The binder covers a surface of the Janthinobacterium DNA breaking-rejoining protein where strands present aliphatic and aromatic side chains, and loops and helical segments add polar and charged groups. The binder is a nanobody (VHH), and each chain is numbered sequentially as shown.

Target sequence: MLHRHLPIRASLLLAALAFGTPAWSADPVHKESVALTANKAAHRVTGKIKGYATAEYTLTGKAGQTLSVKLKTNQSSNYFNIRQAGQDDALFVGSSNGNTFQAKLPADGEYTVQVYLMRNAARRNAVASYTLEMGLRD

Starting design: QVQLVESGGGLVQAGGSLRLSCAASGFGISRRTLAWFRRAPGKEREFVAAISASASLTFYTDSVKGRFTISRDHAKNTVSLQMNSLRPEDTAVYYCATLDLRIREHYWGQGTRVTVSA

A model of the two together, with the target as the first chain:
């Protein structure tokens, strides 16, 4: 008489799945470094953002240099902000001033141009297709 | 809680001056860009002026350059709009605003009415 016993005391099938909690992603952020050469032709970037996604373009500048940024877009709620590294406030808020910036930089360092949609468009999952032009002059 | 309260509106003759004030509470004005917008009768709200968090950068719509000056007072936590050489076309309700990037919306004040008579 053949007898077979299999130990079925394999413990715990769900411990290896401790990551079974629901995960949600933060809103997507496209990040890109931009090397601007002072007194050269403007740098152009094309892009798309959808909903609450953003695009961030990081550049280096020196105090007193003139930064120019212009956004062309198919979406009336599409703007950009400019923030200095180490500052949590915006140097420029496009939703308050429009889609053209030209001013002298207040400090040496890193600057981020953030492209976004205002809430009314972001909530609707709207798509913005844009061209961002950036230039630096001494 | 963020609040913006405008004041200083009124009736003035063309060529006159007014100074608008925007009192901010719930944040320090040195940390946020503040802007003035206006809404003329029958028109959409339009940008007028903005002052950056550093106060080193100011921005104006073309129709007000040289006539309007935006400034801030850190001691009073206010932003002001000095309006000189006023024209009938400047007649509007003027609103102070700041962007909350977390929710992608402006906080607006209640507005202050400016009427410029010919």
């Amino acid at each position: 008489m053949l007898h077979r016993h299999l130990p079925i005391r394999a413990s715990l099938l769900l411990a290896a799945l401790a990551f079974g909690t629901p995960a949600w992603s933060a809103d997507p952020v496209h990040k890109e470094s931009v090397a601007l050469t002072a007194n050269k032709a403007a740098h152009r970037v094309t892009g798309k953002i959808k909903g609450y996604a953003t695009a961030e373009y990081t550049l280096t500048g020196k105090a007193g240099q003139t930064l120019s940024v212009k956004l062309k877009t198919n979406q009336s709620s599409n703007y950009f902000n400019i923030r200095q590294a180490g500052q949590d406030d915006a140097l420029f808020v496009g939703s308050s001033n429009g889609n053209t910036f030209q001013a002298k930089l207040p400090a040496d360092g890193e600057y981020t141009v953030q492209v976004y949609l205002m809430r009314n468009a972001a909530r609707r999952n709207a798509v913005a297709s844009y061209t961002l032009e950036m230039g630096l002059r001494d | 809680q963020v609040q913006l309260v405008e004041s200083g509106g009124g009736l003035v003759q063309a060529g006159g001056s007014l100074r608008l004030s925007c009192a901010a509470s719930g944040f320090g004005i040195s940390r946020r860009t503040l802007a003035w917008f206006r809404r003329a009768p029958g028109k959409e709200r339009e940008f007028v002026a903005a002052i950056s968090a550093s106060a080193s950068l100011t921005f104006y719509t073309d129709s007000v350059k040289g006539r309007f000056t935006i400034s801030r007072d850190h001691a009073k936590n206010t932003v002001s709009l000095q309006m000189n050489s006023l024209r009938p076309e400047d007649t509007a309700v003027y609103y102070c605003a700041t962007l909350d990037l977390r929710i992608r919306e402006h906080y607006w004040g209640q507005g202050t009415r400016v009427t410029v008579s010919a």

In the starting design, CDR1 meets target D88 and V93, while CDR2 lies against target D89, L91, F92, N97, F101 and A103. CDR3 covers target Y52, V93, S95, S96 and the stretch from Y116 to R119, and the binder's framework residues F37 and F47 also rest on S96. Every structure and binding outcome described here comes from computational prediction, not measurement. Each round makes one substitution in the running best and is judged against it.

## Round 1: A35N

Binder A35, in CDR1, only grazes target S96 and is replaced by asparagine. Predicted binding is greatly improved, and this variant becomes the running best. N35 forms a hydrogen bond to S96, although binder H106 loses its bond to the backbone of target S95. The gain probably comes from giving the serine a polar partner, which a methyl group cannot be.

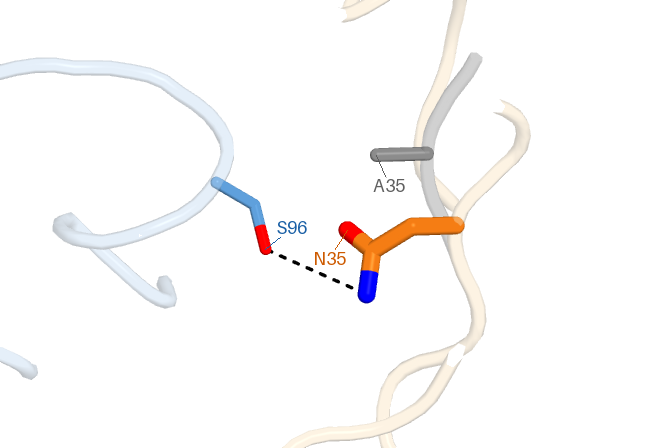
Close-up of A35N beside target S96, with the old side chain in gray, the new one in orange and the target in blue. Throughout, dashed lines are the polar contacts of just the one model drawn; the text goes by what most predictions agree on, which may be fewer bonds.

## Round 2: L99Y

Tyrosine replaces binder L99, a CDR3 residue resting against target V93 and M118. The substitution sharply reduces predicted binding. Y99 keeps both partners and adds target Y116, but binder F59 loses contact with target N97, binder L101 leaves Y116, and binder H106 loses its hydrogen bond to target S95. The larger ring appears to fit at its neighbours' expense.

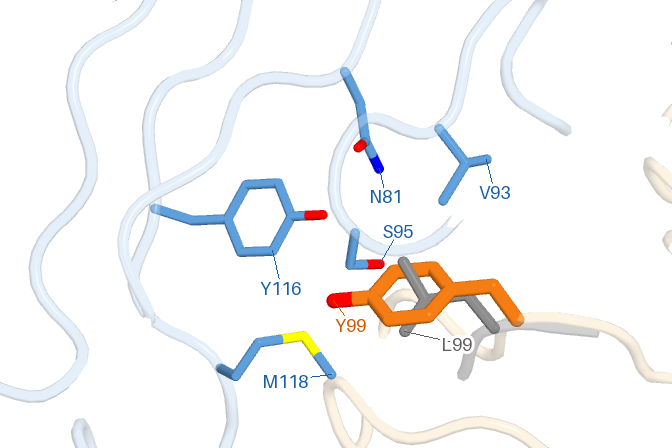
L99Y with target N81, V93, S95, Y116 and M118.

## Round 3: R104Q

Binder R104, in CDR3, lies across target Y52, Y116, M118 and R119. It hydrogen-bonds to the backbones of target Y52 and L117, and its own backbone pairs with that of R119. With glutamine in its place, predicted binding is greatly reduced. The variant has no reliably modelled position on the target, possibly because glutamine is too small to cover this broad patch.

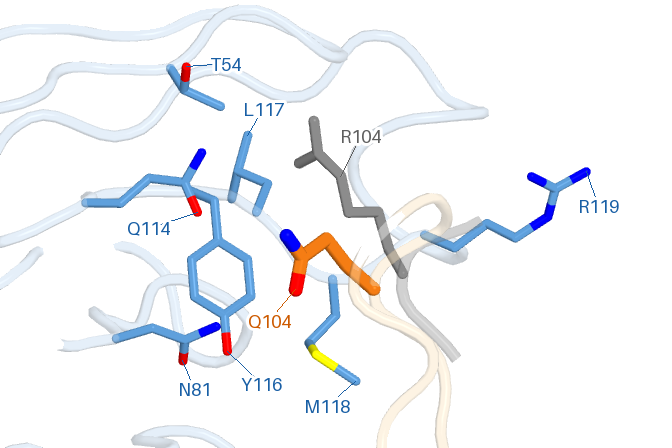
R104Q with target residues including Y116, L117, M118 and R119.

## Round 4: S56M

In CDR2, binder S56 lightly brushes target L91 and P106. Exchanging it for methionine reduces predicted binding, so serine stays. M56 finds no consistent partner on the target, which suggests that it adds exposed hydrophobic surface without any compensating burial.

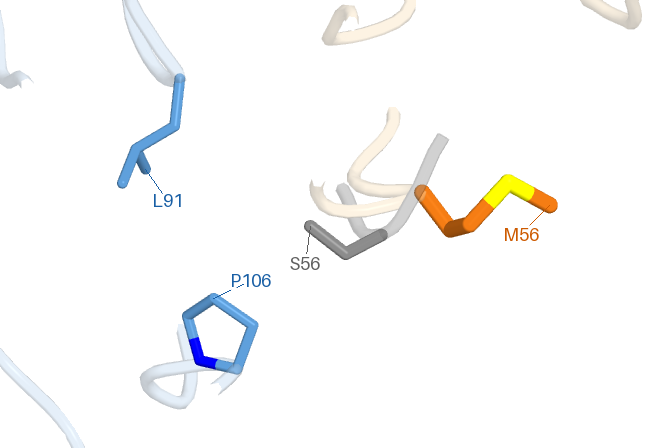
S56M with target L91 and P106.

## Round 5: Y107H

Histidine replaces binder Y107, a CDR3 residue with no persistent target contact. Predicted binding is essentially unchanged, and the running best keeps tyrosine. H107 does not engage the target consistently either, so this side chain probably contributes little to the interface.

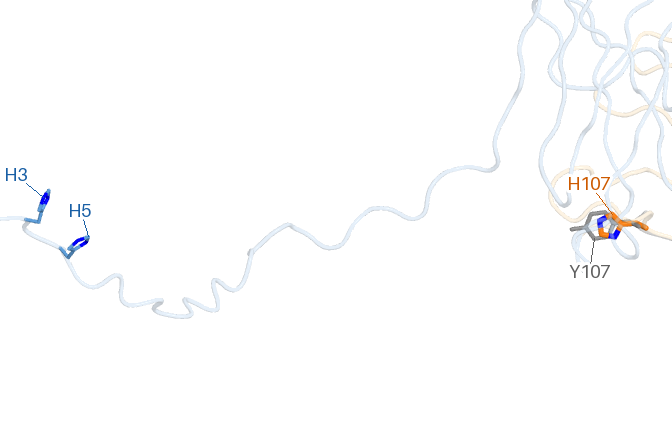
Y107H with target H3 and H5.

## Round 6: E105Y

Binder E105, in CDR3, lies against target R119 and forms a salt bridge with it. When it becomes tyrosine, predicted binding is strongly reduced. Y105 still touches R119, but a neutral ring cannot form the salt bridge. The value of this position therefore seems to lie in complementing the arginine's charge.

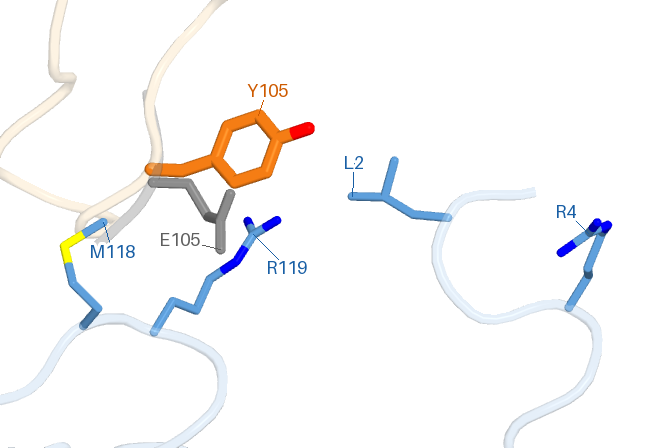
E105Y with target L2, R4, M118 and R119.

## Round 7: S52V

Valine is substituted for binder S52, which sits against target L91 from CDR2. A large reduction in predicted binding follows, and the variant cannot be placed on the target with confidence. Although valine might seem a natural partner for leucine, this position may need a polar group, or may lack room for a branch so near the backbone.

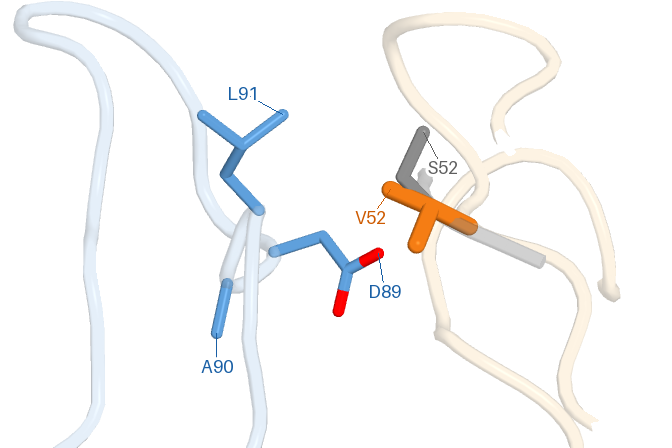
S52V with target D89, A90 and L91.

## Round 8: L57Y

Binder L57, in CDR2, contacts target L91, F101 and A103 and is changed to tyrosine. Predicted binding is greatly reduced. On the target, Y57 retains L91 and A103, leaves F101, and reaches K104 and P106, with a hydrogen bond to the K104 backbone. These additions apparently do not make up for the fit of leucine in the hydrophobic patch.

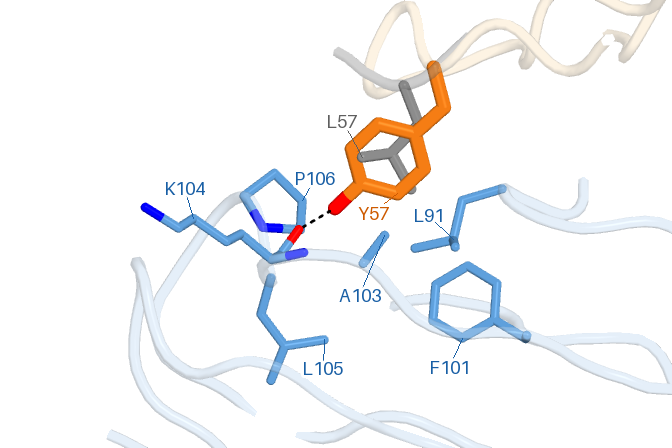
L57Y with target L91, F101, A103, K104, L105 and P106.

## Round 9: N35D

Aspartate replaces binder N35, the CDR1 hydrogen-bond partner of target S96. Predicted binding is improved, and D35 is carried forward in the running best. The bond to S96 persists, so the contacts alone do not explain the gain. One possibility is that a carboxylate accepts the serine's hydrogen bond better than an amide of similar size.

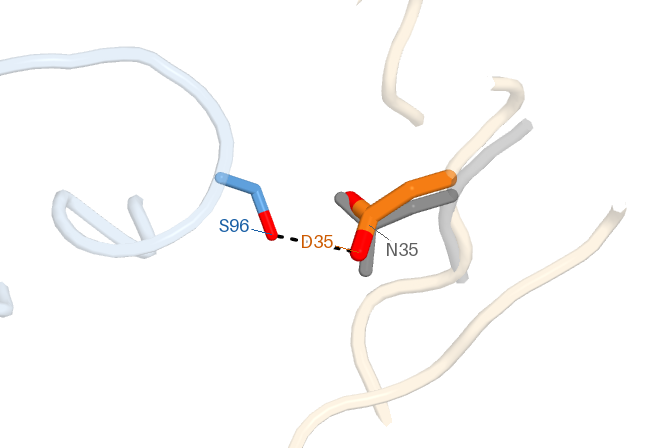
N35D with target S96.

## Round 10: R104E

Binder R104, still spanning target Y52 and Y116 to R119, is changed to glutamate. This charge reversal greatly reduces predicted binding and leaves the arrangement of the complex uncertain. Glutamate is shorter than arginine and its side chain cannot donate hydrogen bonds to backbone carbonyls, losses that probably outweigh any attraction to target R119.

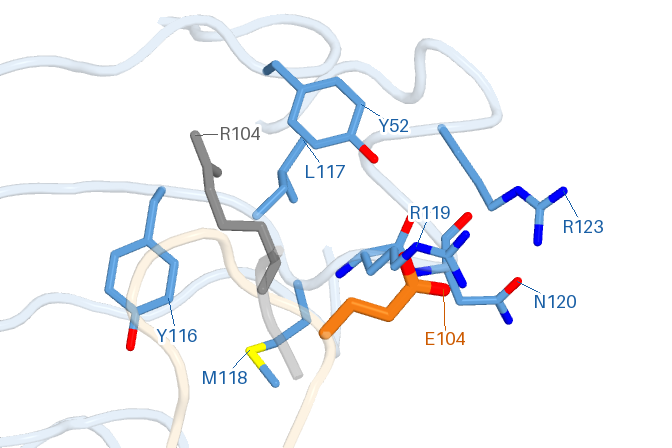
R104E, laid onto the earlier design's pose, with target residues including Y52, Y116, L117, M118 and R119.

## Round 11: A50R

Binder A50, in CDR2, has no regular contact with the target and is replaced by arginine. Predicted binding is much reduced, and no dependable model of the complex emerges. A long, charged side chain may crowd the surrounding interface, so a position without contacts is not necessarily free space.

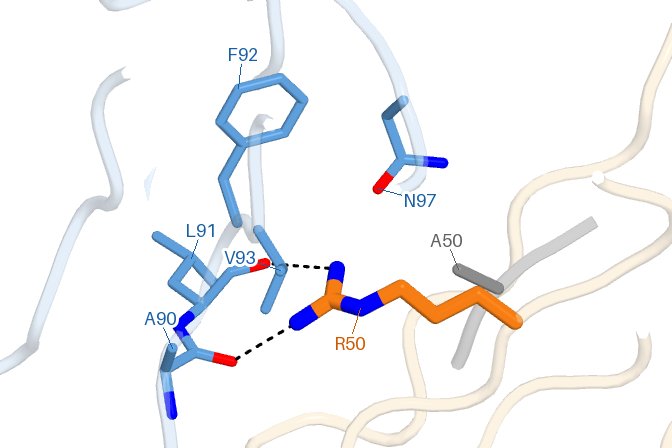
A50R with target A90, L91, F92, V93 and N97.

## Round 12: R104W

Tryptophan takes the place of binder R104, which covers the patch around target Y116 and bonds to the backbones of target Y52 and L117. Predicted binding is about unchanged, and arginine is retained. W104 lacks those two bonds but lies against target Y52, T54, Q114, Y116 and M118 and keeps the backbone pairing with R119.

Elsewhere, binder I103 gains contact with target R119, binder L101 leaves target Y116, and binder H106 loses its packing against target S95 and its bond to S96. Broad aromatic coverage seems to offset these losses, implying that positive charge is not essential here.

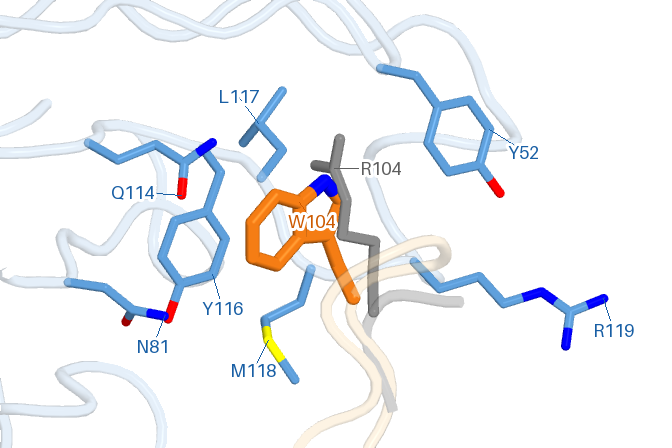
R104W with target residues including Y52, Q114, Y116, M118 and R119.

## Round 13: D35Y

Binder D35, hydrogen-bonded to target S96, is exchanged for tyrosine. Predicted binding is heavily reduced, with no trustworthy placement of the binder. Tyrosine can also form hydrogen bonds, but its ring is probably too bulky for a space that suits asparagine and aspartate.

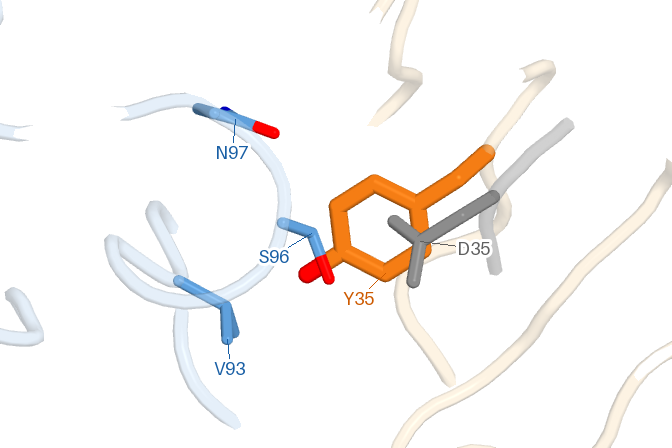
D35Y with target V93, S96 and N97.

## Round 14: S52L

Leucine replaces binder S52 beside target L91. The change greatly reduces predicted binding, and the modelled complex is too uncertain to assign contacts. Leucine branches farther from the backbone than valine does, so their shared lack of polarity is a likelier cause than the position of the branch.

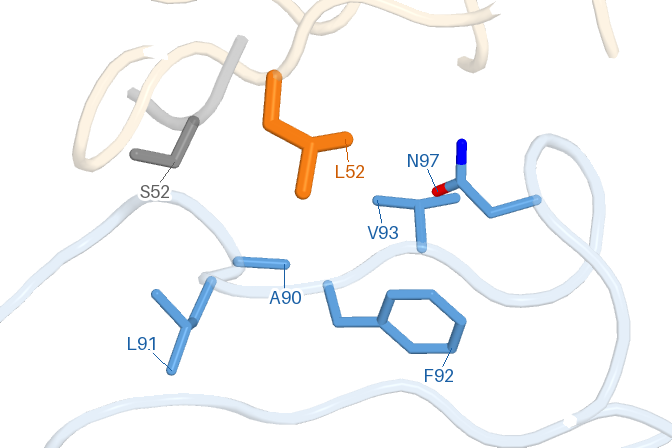
S52L with target A90, L91, F92, V93 and N97.

## Round 15: H106F

Binder H106, in CDR3, rests against target S95 and hydrogen-bonds to both S95 and S96. Substituting phenylalanine leaves predicted binding roughly unchanged, and the running best keeps histidine. F106 gives up the hydrogen bonds but touches both serines and target M118. Added nonpolar contact may balance the polar interactions lost.

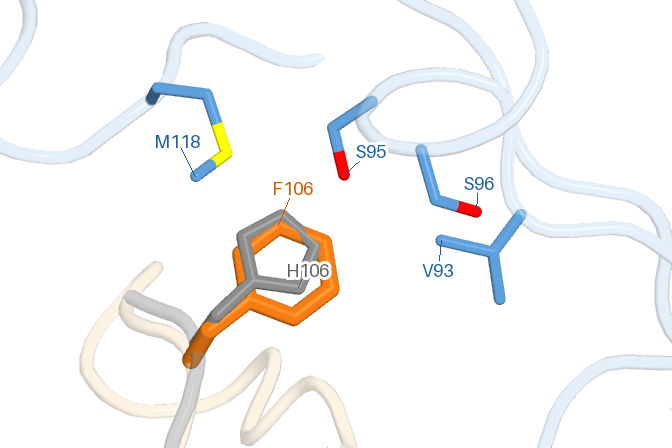
H106F with target V93, S95, S96 and M118.

## Round 16: S52N

Asparagine replaces binder S52, which still contacts target L91. Predicted binding is improved, making this variant the running best. N52 stays against L91, binder R31 regains a salt bridge with target D88 that the starting design also has, and binder L57 loses contact with target F101. The amide may fill the site while keeping it polar, with a small shift that favors the salt bridge.

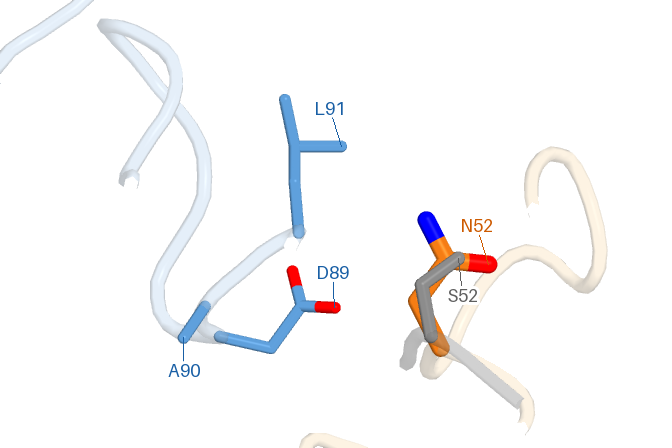
S52N with target D89, A90 and L91.

## Round 17: N52I

Binder N52, lying against target L91, becomes isoleucine. Predicted binding is sharply reduced, and the binder's position on the target is no longer well defined. Isoleucine is broadly similar in size to asparagine, so this result, like those for valine and leucine, points to a need for polarity.

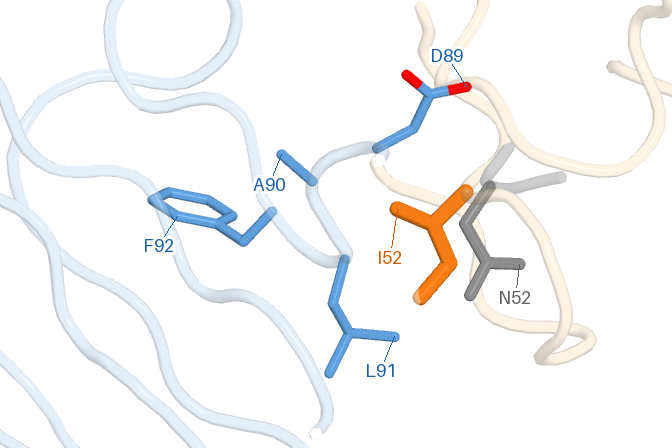
N52I with target D89, A90, L91 and F92.

## Round 18: L99D

Aspartate is substituted for binder L99, which contacts target V93 and M118. Predicted binding is greatly reduced, and no convincing bound arrangement is found. Burying a carboxylate against these nonpolar side chains would probably strip it of water without offering a polar partner in return.

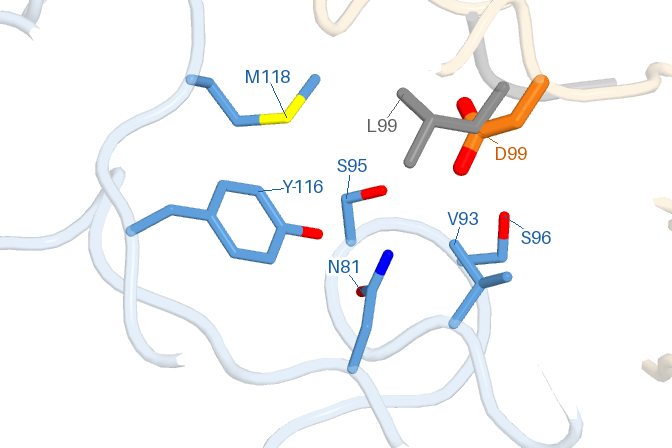
L99D with target N81, V93, S95, S96, Y116 and M118.

## The best design and the target's preferences

The best design is the variant from round 16. It differs from the starting design by A35D and S52N, and its predicted binding is greatly improved over that design, with a confidently modelled interface.

Final design: QVQLVESGGGLVQAGGSLRLSCAASGFGISRRTLDWFRRAPGKEREFVAAINASASLTFYTDSVKGRFTISRDHAKNTVSLQMNSLRPEDTAVYYCATLDLRIREHYWGQGTRVTVSA

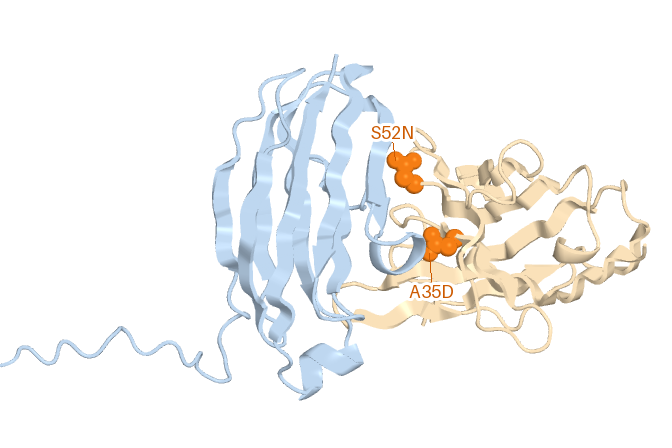
The whole final complex, with the target in pale blue, the binder in pale orange and the side chains that differ from the start, D35 and N52, as orange spheres.

The predictions favor compact polar side chains at two binder positions. At 35, opposite target S96, aspartate ranks above asparagine, and both rank above alanine. At 52, beside target L91, asparagine ranks above serine. On the hydrophobic strand surface they favor leucine, at binder position 57 against target L91 and at binder position 99 against target V93 and M118.

In CDR3, they also favor a large side chain at 104, either arginine or tryptophan, to cover target Y52, Y116 and M118, and glutamate at 105 to pair with target R119. Binder position 106 accepts histidine or phenylalanine, and 107 accepts tyrosine or histidine. Binder R31, T33, F37, F47, A53, F59 and L101 complete the modelled interface, though their preferences are untested.

The predictions disfavor tyrosine at binder positions 35, 57, 99 and 105, branched aliphatic residues at 52, arginine at 50, methionine at 56, aspartate at 99, and glutamine or glutamate at 104. Across this surface, they favor side chains that match the local space and polarity over those that simply reach more of the target.